Biochemist: The target is bacterial 6-carboxy-5,6,7,8-tetrahydropterin synthase: MIVYKKFTIESARSLPNLPDNHPCKRVHGHSFKIIISLEGSINEKTGFVIDFSDIEKAFNPIKNILDHVYLNDIEGLENPSSENLCIWIWDKLKVKLPELFKIEIKETSSTGCIYKGELR

The starting nanobody, numbered sequentially along its chain, is: EVQLVESGGGVVQPGGSLRLSCAASGFTISKSAMYWYRQAAGIERELIARIYRSGGTKYVDSVKGRFTISRDNSENTMYLQMNSLRAEDTGLYYCAKILVGYDSSAETIWGQGTLVTVSS

The two are predicted to dock like this:
Amino acid sequence: MIVYKKFTIESARSLPNLPDNHPCKRVHGHSFKIIISLEGSINEKTGFVIDFSDIEKAFNPIKNILDHVYLNDIEGLENPSSENLCIWIWDKLKVKLPELFKIEIKETSSTGCIYKGELR
Amino acid sequence: EVQLVESGGGVVQPGGSLRLSCAASGFTISKSAMYWYRQAAGIERELIARIYRSGGTKYVDSVKGRFTISRDNSENTMYLQMNSLRAEDTGLYYCAKILVGYDSSAETIWGQGTLVTVSS
């Protein structure tokens, strides 16, 4: 059974390793949609895989670091592509939520990145 | 109003030292990541050093071991100590900060720049 919770952050970034004429090398903002998915069995007593409030409690400290900031200001996110942001969030969140199955980040309504914890 | 004012530029011989200052107003420097950029004639501005909110620092390879970024929170001022200066360090030096708006809009705040000339 997979359960999920969606979050939104309003953040700015630049992608410094792109060519000088690439528009994303300059500072730009996104409304990022972040979907945290967990996989597990239904607990027979509670009826939950996990309480959704526990997903929120685990993610809120991460959200507070990311929301309304210039992402490149964050140590470890100096090149904050959606892919690198997925990995950064995974590494912090997996420790708190062992059932973490997938992180999806949508930087626009039509583009995004899905990370399932693949080894790198 | 957020403002940055650089000072301390001048003419030095190769192998010499210079200390640049960036006086900040309209925000608390210890609560923000901040940046030093330089611009040689005919070249786009280059990020050379950053100081994180935590006080941690990071440098591009061309200045590592020669330049040191620091800040004095009581003076609300950031510094760049430049040692072992080379002719290729000649340029206009800027400090910078990124402001992120409530709607994820972003603006780079620049100082006016201070000129460093390394010549024999």
């Amino acid at each position: 059974m997979i359960v999920y919770k969606k979050f939104t952050i309003e953040s700015a970034r630049s992608l410094p390793n792109l060519p000088d004429n690439h528009p994303c090398k300059r500072v730009h903002g996104h409304s990022f949609k972040i979907i945290i998915s967990l996989e597990g069995s239904i607990n027979e007593k509670t009826g939950f895989v996990i309480d959704f409030s526990d997903i929120e409690k685990a993610f809120n400290p991460i959200k507070n670091i990311l929301d309304h900031v210039y992402l490149n200001d964050i140590e470890g996110l100096e090149n904050p592509s959606s892919e690198n942001l997925c990995i950064w969030i995974w590494d912090k969140l997996k420790v708190k939520l062992p059932e973490l199955f997938k992180i999806e980040i949508k930087e626009t309504s039509s583009t995004g990145c899905i990370y399932k914890g693949e080894l790198r | 109003e957020v403002q940055l004012v650089e000072s301390g530029g001048g003419v030095v011989q190769p192998g010499g030292s210079l200390r640049l200052s960036c006086a900040a107003s309209g925000f608390t420097i210890s609560k923000s990541a901040m940046y030093w950029y330089r611009q040689a004639a005919g070249i786009e501005r280059e990020l050379i050093a950053r100081i994180y909110r935590s006080g941690g620092t990071k440098y591009v390879d061309s200045v590592k071991g020669r330049f040191t970024i620091s800040r004095d929170n009581s003076e609300n001022t950031m510094y760049l100590q430049m040692n072992s200066l080379r002719a290729e360090d000649t340029g206009l030096y800027y400090c910078a900060k990124i402001l992120v708006g409530y709607d994820s809009s972003a603006e780079t705040i620049w100082g006016q720049g201070t000129l460093v000339t390394v010549s024999s």

Structural biologist: The structures and the binding outcomes drawn from them are all computed, not measured.

Biochemist: The first round is Ser104→Leu in the binder's CDR3, where serine rests against the target's Glu10 and Ser11. Would it help or hurt the interaction?

Structural biologist: It is predicted to help, and this becomes the working design. Leucine keeps both contacts and reaches the target's Gly29, probably filling more space. Elsewhere, binder Ile98 meets target Asp73, binder Ala106 meets target Val27, and binder Glu44 no longer sits near the like-charged target Asp20. Binder Arg50 loses its hydrogen bond to the target's Asn72 backbone, and binder Val100 leaves target Ala12.

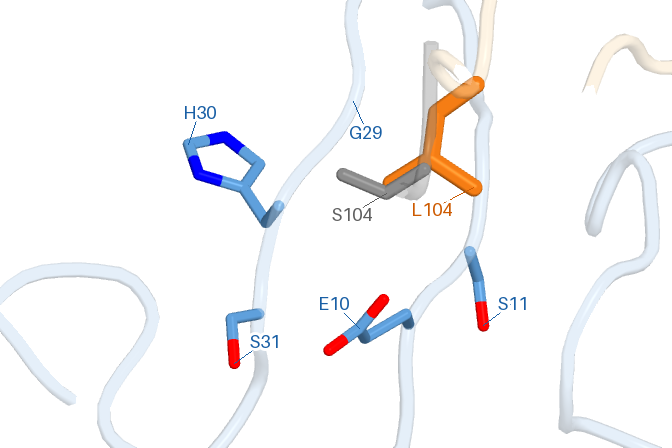
Ser104→Leu, with the old side chain gray, the new one orange, and target Glu10, Ser11, Gly29, His30 and Ser31 blue. Only one of the repeated predictions is pictured each time, with dashes for its possible hydrogen bonds; the discussion ignores those that don't recur across predictions.

Biochemist: The binder's Gly56, in CDR2, only grazes target Glu75. Verdict on Gly56→Phe?

Structural biologist: Highly detrimental in the prediction, with no reliable bound arrangement. There may be no room for a ring, or the loop may need glycine's flexibility.

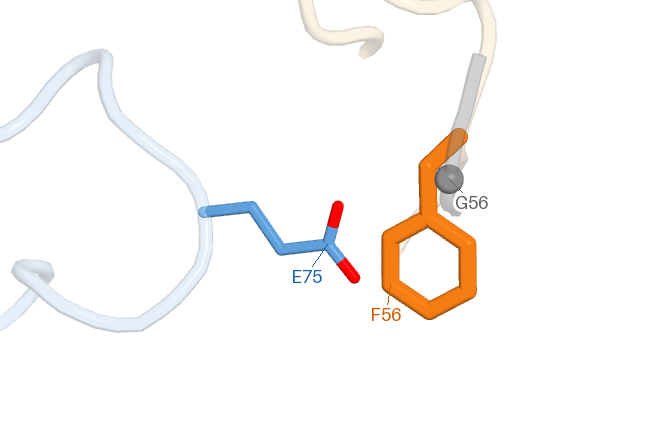
Gly56→Phe beside target Glu75.

Biochemist: In the same loop, Ser54 hydrogen-bonds to target Glu75. What would you expect from Ser54→His?

Structural biologist: Expect roughly unchanged binding, so serine stays. Histidine keeps the bond and also leans against Glu75, while binder Ile98 loses touch with target Asp73. The extra bulk seems to bring no net benefit.

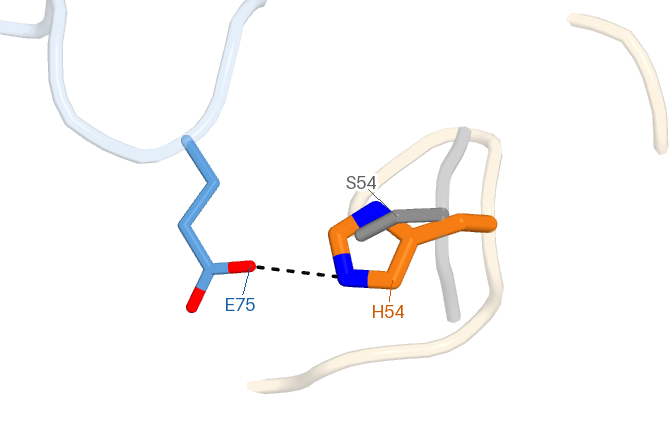
Ser54→His beside target Glu75.

Biochemist: The binder's Tyr35, in CDR1, lies against target Asp73 and hydrogen-bonds to it. Does Tyr35→Asn hurt binding?

Structural biologist: Yes, predicted binding suffers badly, and no convincing complex emerges. Asparagine can donate a hydrogen bond, but is probably too short to reach where the tyrosine hydroxyl does.

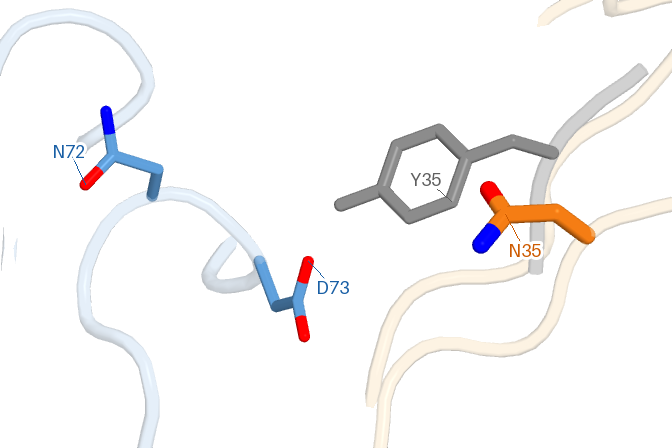
Tyr35→Asn with target Asn72 and Asp73.

Biochemist: Back to binder Gly56 and its faint contact with target Glu75. How would binding shift with Gly56→Tyr?

Structural biologist: It is expected to weaken sharply, and the binder cannot be placed with confidence. Tyrosine fares like phenylalanine, suggesting that a hydroxyl cannot make up for added bulk or lost flexibility.

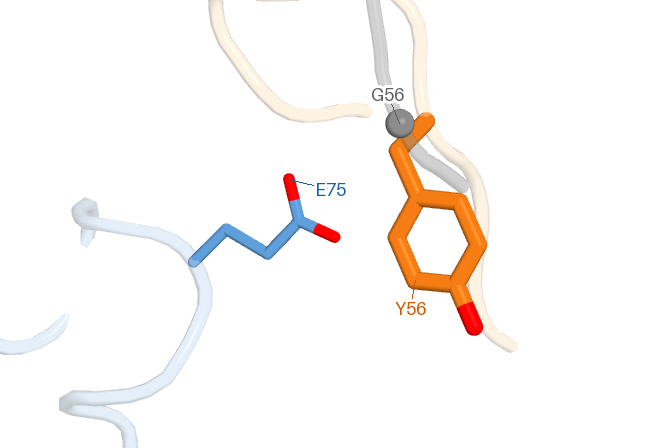
Gly56→Tyr beside target Glu75.

Biochemist: Ala33, in the binder's CDR1, sits against target Asp73. Will the target be bound less tightly after Ala33→Thr?

Structural biologist: No, about equally tightly as modelled, so alanine remains. Threonine holds the contact and adds a hydrogen bond to the Asp73 backbone, but binder Ile98 loses its contact with that residue. The two effects may cancel.

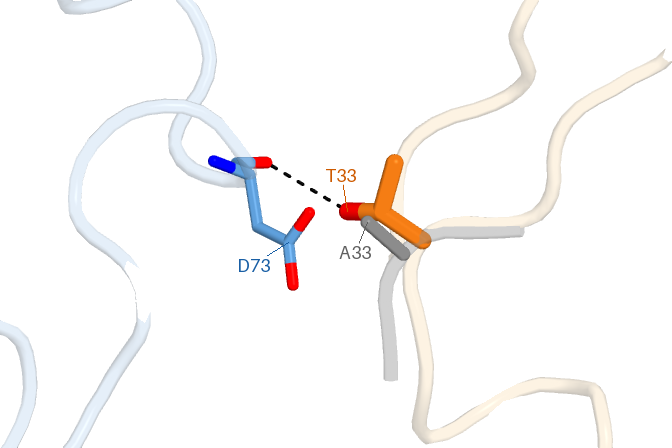
Ala33→Thr beside target Asp73.

Biochemist: The working design's Leu104 touches target Glu10, Ser11 and Gly29. Would Leu104→Asn help or hurt?

Structural biologist: Hurt, by the prediction, so leucine stays. Asparagine hydrogen-bonds to Glu10 and still meets Gly29, but no longer nestles against Glu10 and Ser11. Binder Val100 regains target Ala12, while binder Ile98 loses target Asp73. Since leucine beats both serine and asparagine, nonpolar bulk probably matters more here than a polar bond.

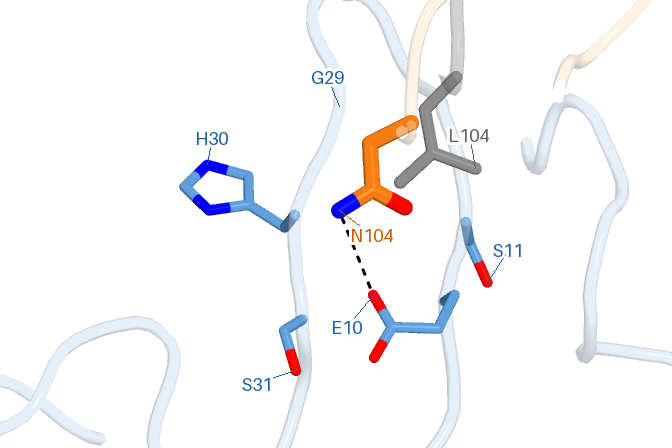
Leu104→Asn among target Glu10, Ser11, Gly29, His30 and Ser31.

Biochemist: Tyr52, in the binder's CDR2, lies across target Asp73, Ile74, Glu75 and Glu78, and hydrogen-bonds to Glu78. Verdict on Tyr52→Glu?

Structural biologist: Severely detrimental to predicted binding, leaving no trustworthy placement. The substitution removes a broad ring and puts a negative charge among acidic target residues, which likely repel it.

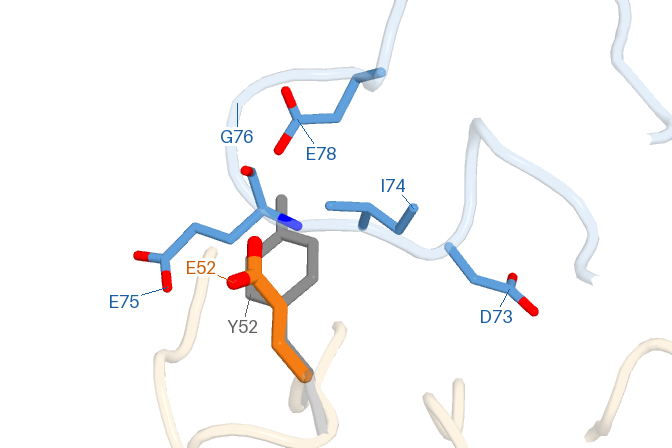
Tyr52→Glu laid onto the earlier design's pose, with target Asp73, Ile74, Glu75, Gly76 and Glu78.

Biochemist: Ile98, in the binder's CDR3, contacts target Tyr70 and Asp73. What would you expect from Ile98→Thr?

Structural biologist: Expect stronger binding, probably, and Thr98 joins the working design. It still touches Tyr70 and now hydrogen-bonds to Asp73, while binder Ala106 also reaches Tyr70. Threonine is branched like isoleucine, but its hydroxyl is plausibly a better neighbor for a carboxylate.

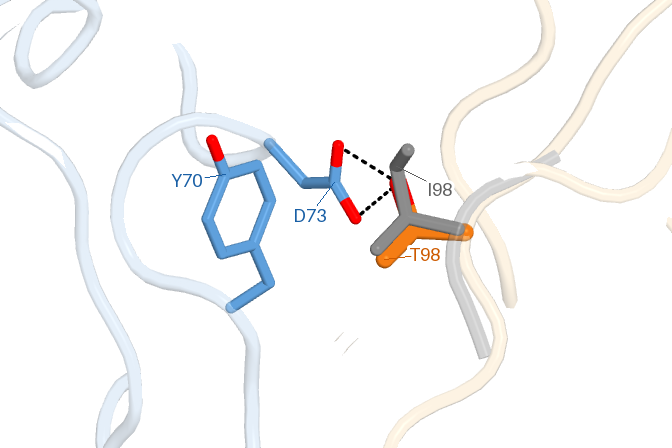
Ile98→Thr with target Tyr70 and Asp73.

Biochemist: This round returns to binder Ala33, still resting on target Asp73. Does Ala33→Gly hurt binding?

Structural biologist: Yes, the computed loss is large. Glycine hardly reaches Asp73, the binder's Tyr35 and Tyr52 stop pressing against that residue, and its Thr98 loses the hydrogen bond to it. Binder Arg50 gains a salt bridge to Asp73 and a bond to the target's Asn72 backbone, and binder Val100 meets target Ala12, but these do not compensate. As alanine and threonine both serve, a small side chain here may hold the surrounding contacts in place.

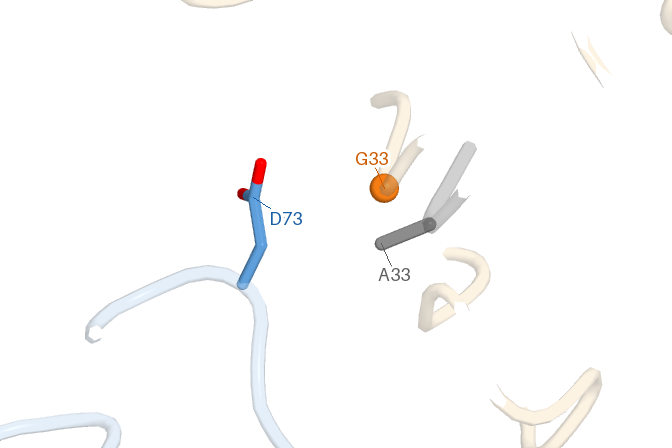
Ala33→Gly beside target Asp73.

Biochemist: Binder Tyr52 still covers target Asp73, Ile74, Glu75 and Glu78, with its hydrogen bond to Glu78. How would binding shift with Tyr52→Thr?

Structural biologist: It would likely weaken greatly, as the prediction settles on no dependable complex. Threonine is uncharged, so repulsion cannot explain both losses at this position. The common factor is probably the missing ring and the reach it gives the hydroxyl.

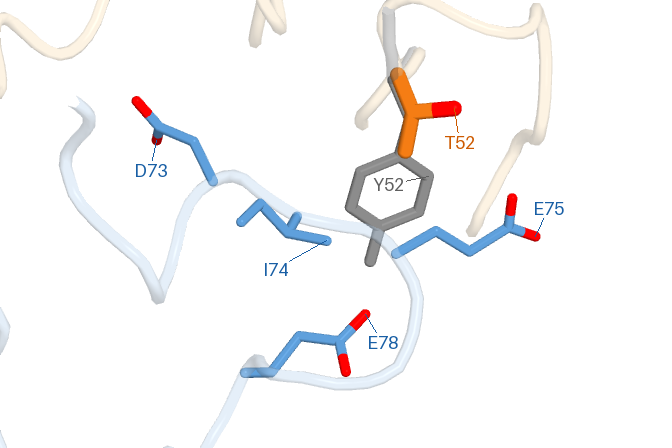
Tyr52→Thr laid onto the earlier design's pose, with target Asp73, Ile74, Glu75 and Glu78.

Biochemist: Tyr35→Asn comes up again, now with Thr98 in the binder. The tyrosine still touches and hydrogen-bonds to target Asp73. Will the target be bound less tightly?

Structural biologist: Yes, far less tightly in the prediction, again without a credible binding mode. The bond from Thr98 to Asp73 apparently cannot stand in for the tyrosine.

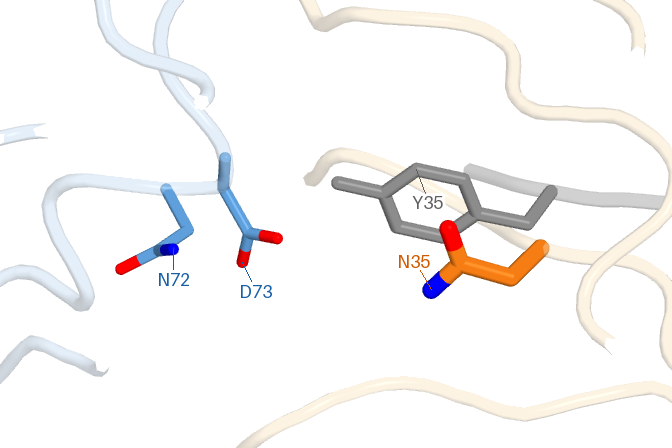
Tyr35→Asn near target Asn72 and Asp73.

Biochemist: Ala106, in the binder's CDR3, touches target Val27 and Tyr70. Would Ala106→Val help or hurt?

Structural biologist: Help, as modelled, and the working design takes on Val106. It keeps the same partners, and binder Thr98 now also fits against target Asp73. Valine's extra methyl groups probably cover the nonpolar surfaces of Val27 and Tyr70 more fully.

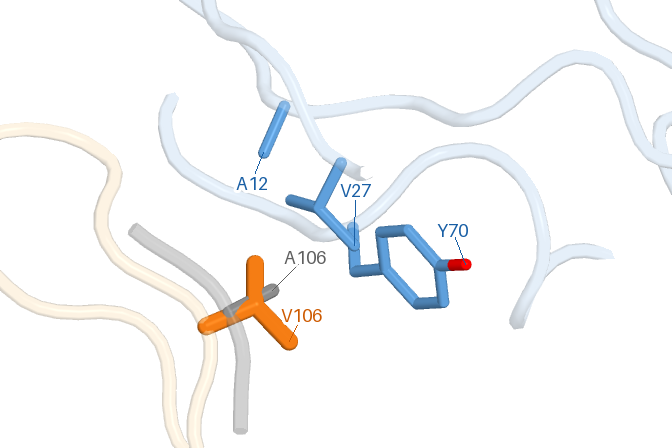
Ala106→Val with target Ala12, Val27 and Tyr70.

Biochemist: Binder Ser54 still hydrogen-bonds to target Glu75. Verdict on Ser54→Thr?

Structural biologist: Neutral in the prediction, so serine is retained. Threonine makes the same bond. Serine, histidine and threonine all supply it and fare alike, suggesting that side-chain shape matters little here.

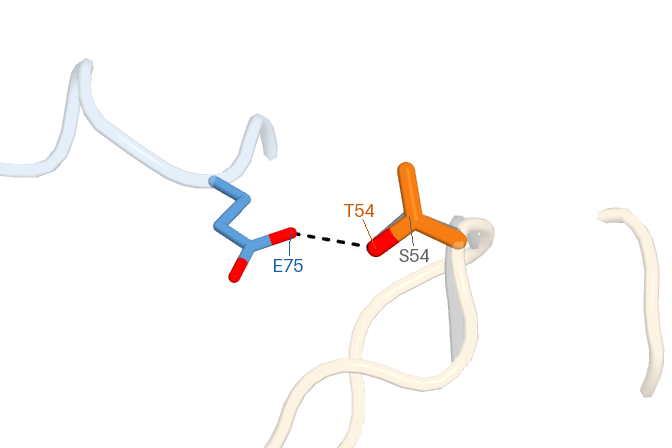
Ser54→Thr beside target Glu75.

Biochemist: In the working design, Tyr35 hydrogen-bonds to target Asp73. What would you expect from Tyr35→Ala?

Structural biologist: Expect much weaker binding, with no clear position for the binder on the target. Alanine's side chain cannot make that bond. Together with the asparagine results, this suggests a need for a donor held well out from the backbone, and perhaps for the ring itself.

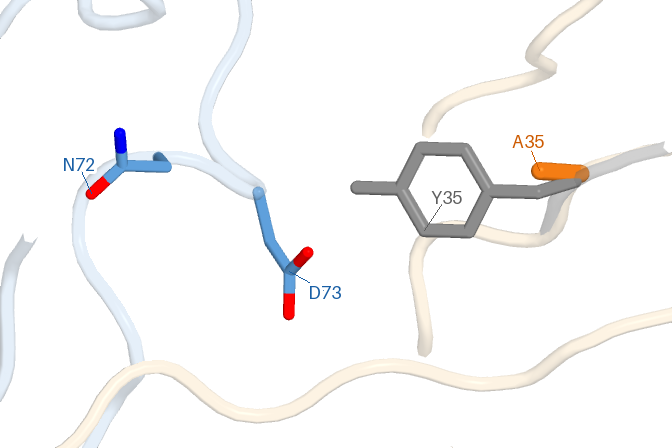
Tyr35→Ala laid onto the earlier design's pose, with target Asn72 and Asp73.

Biochemist: Glu107, in the binder's CDR3, has no consistent contact with the target. Does Glu107→Thr hurt binding?

Structural biologist: No, predicted binding is essentially unchanged, and glutamate stays. Threonine finds no regular partner either, which is presumably why removing the charge matters little.

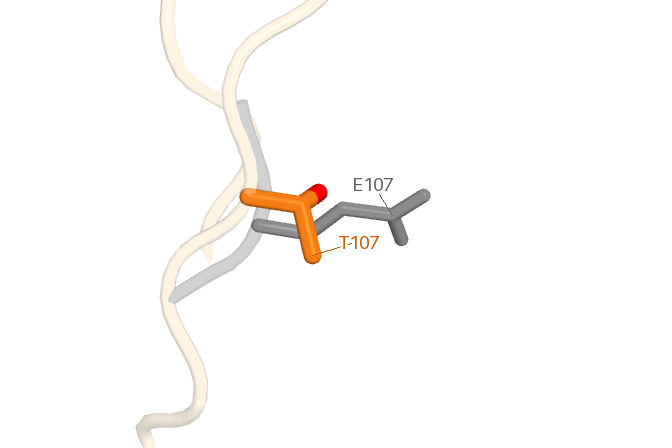
Glu107→Thr, with no target residue close enough to be drawn.

Biochemist: Leu99, in the same loop, also makes no lasting target contact. How would binding shift with Leu99→Glu?

Structural biologist: It is not expected to shift, and the substitution is not kept. Glutamate likewise fails to engage the target, so its charge probably has little to act on.

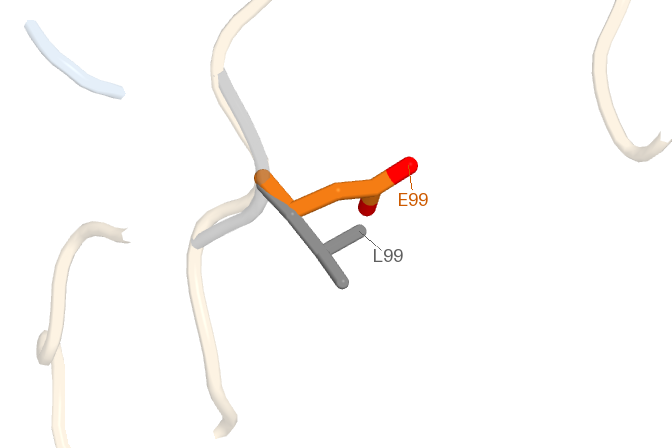
Leu99→Glu, with no target residue near enough to be shown.

Biochemist: Which design comes out best overall?

Structural biologist: The one carrying Ser104→Leu, Ile98→Thr and Ala106→Val. Its predicted binding is far better than the starting design's, although confidence in the modelled interface is only moderate. Its sequence is: EVQLVESGGGVVQPGGSLRLSCAASGFTISKSAMYWYRQAAGIERELIARIYRSGGTKYVDSVKGRFTISRDNSENTMYLQMNSLRAEDTGLYYCAKTLVGYDLSVETIWGQGTLVTVSS

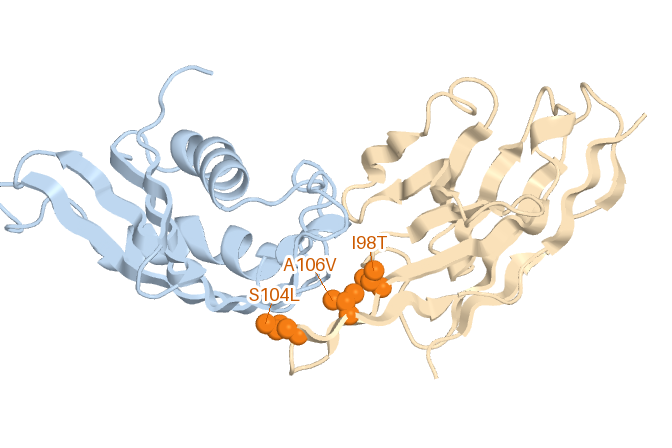
The whole final complex, with the target pale blue, the binder pale orange and the side chains that differ from the start as orange spheres.

Biochemist: So what does this target want from a binder?

Structural biologist: The predictions favor surrounding the target's Asp73 with uncharged binder residues: a small side chain at 33, a hydrogen-bonding tyrosine at 35 and threonine at 98. They also favor binder Tyr52 lying across the acidic stretch from target Asp73 to Glu78, while serine, threonine or histidine at binder position 54 can bond to target Glu75.

In CDR3, they favor nonpolar bulk, with Leu104 against target Glu10, Ser11, Gly29 and His68, and Val106 against target Val27 and Tyr70. Binder Val100 also touches target Val69 and Tyr70, though no substitution tests it. Binder positions 99 and 107 seem indifferent to the changes tried.

The predictions argue against replacing the binder's Tyr35 or Tyr52 with smaller or acidic residues, trimming Ala33 to glycine, trading Leu104 for a small polar residue, or putting an aromatic ring in place of Gly56.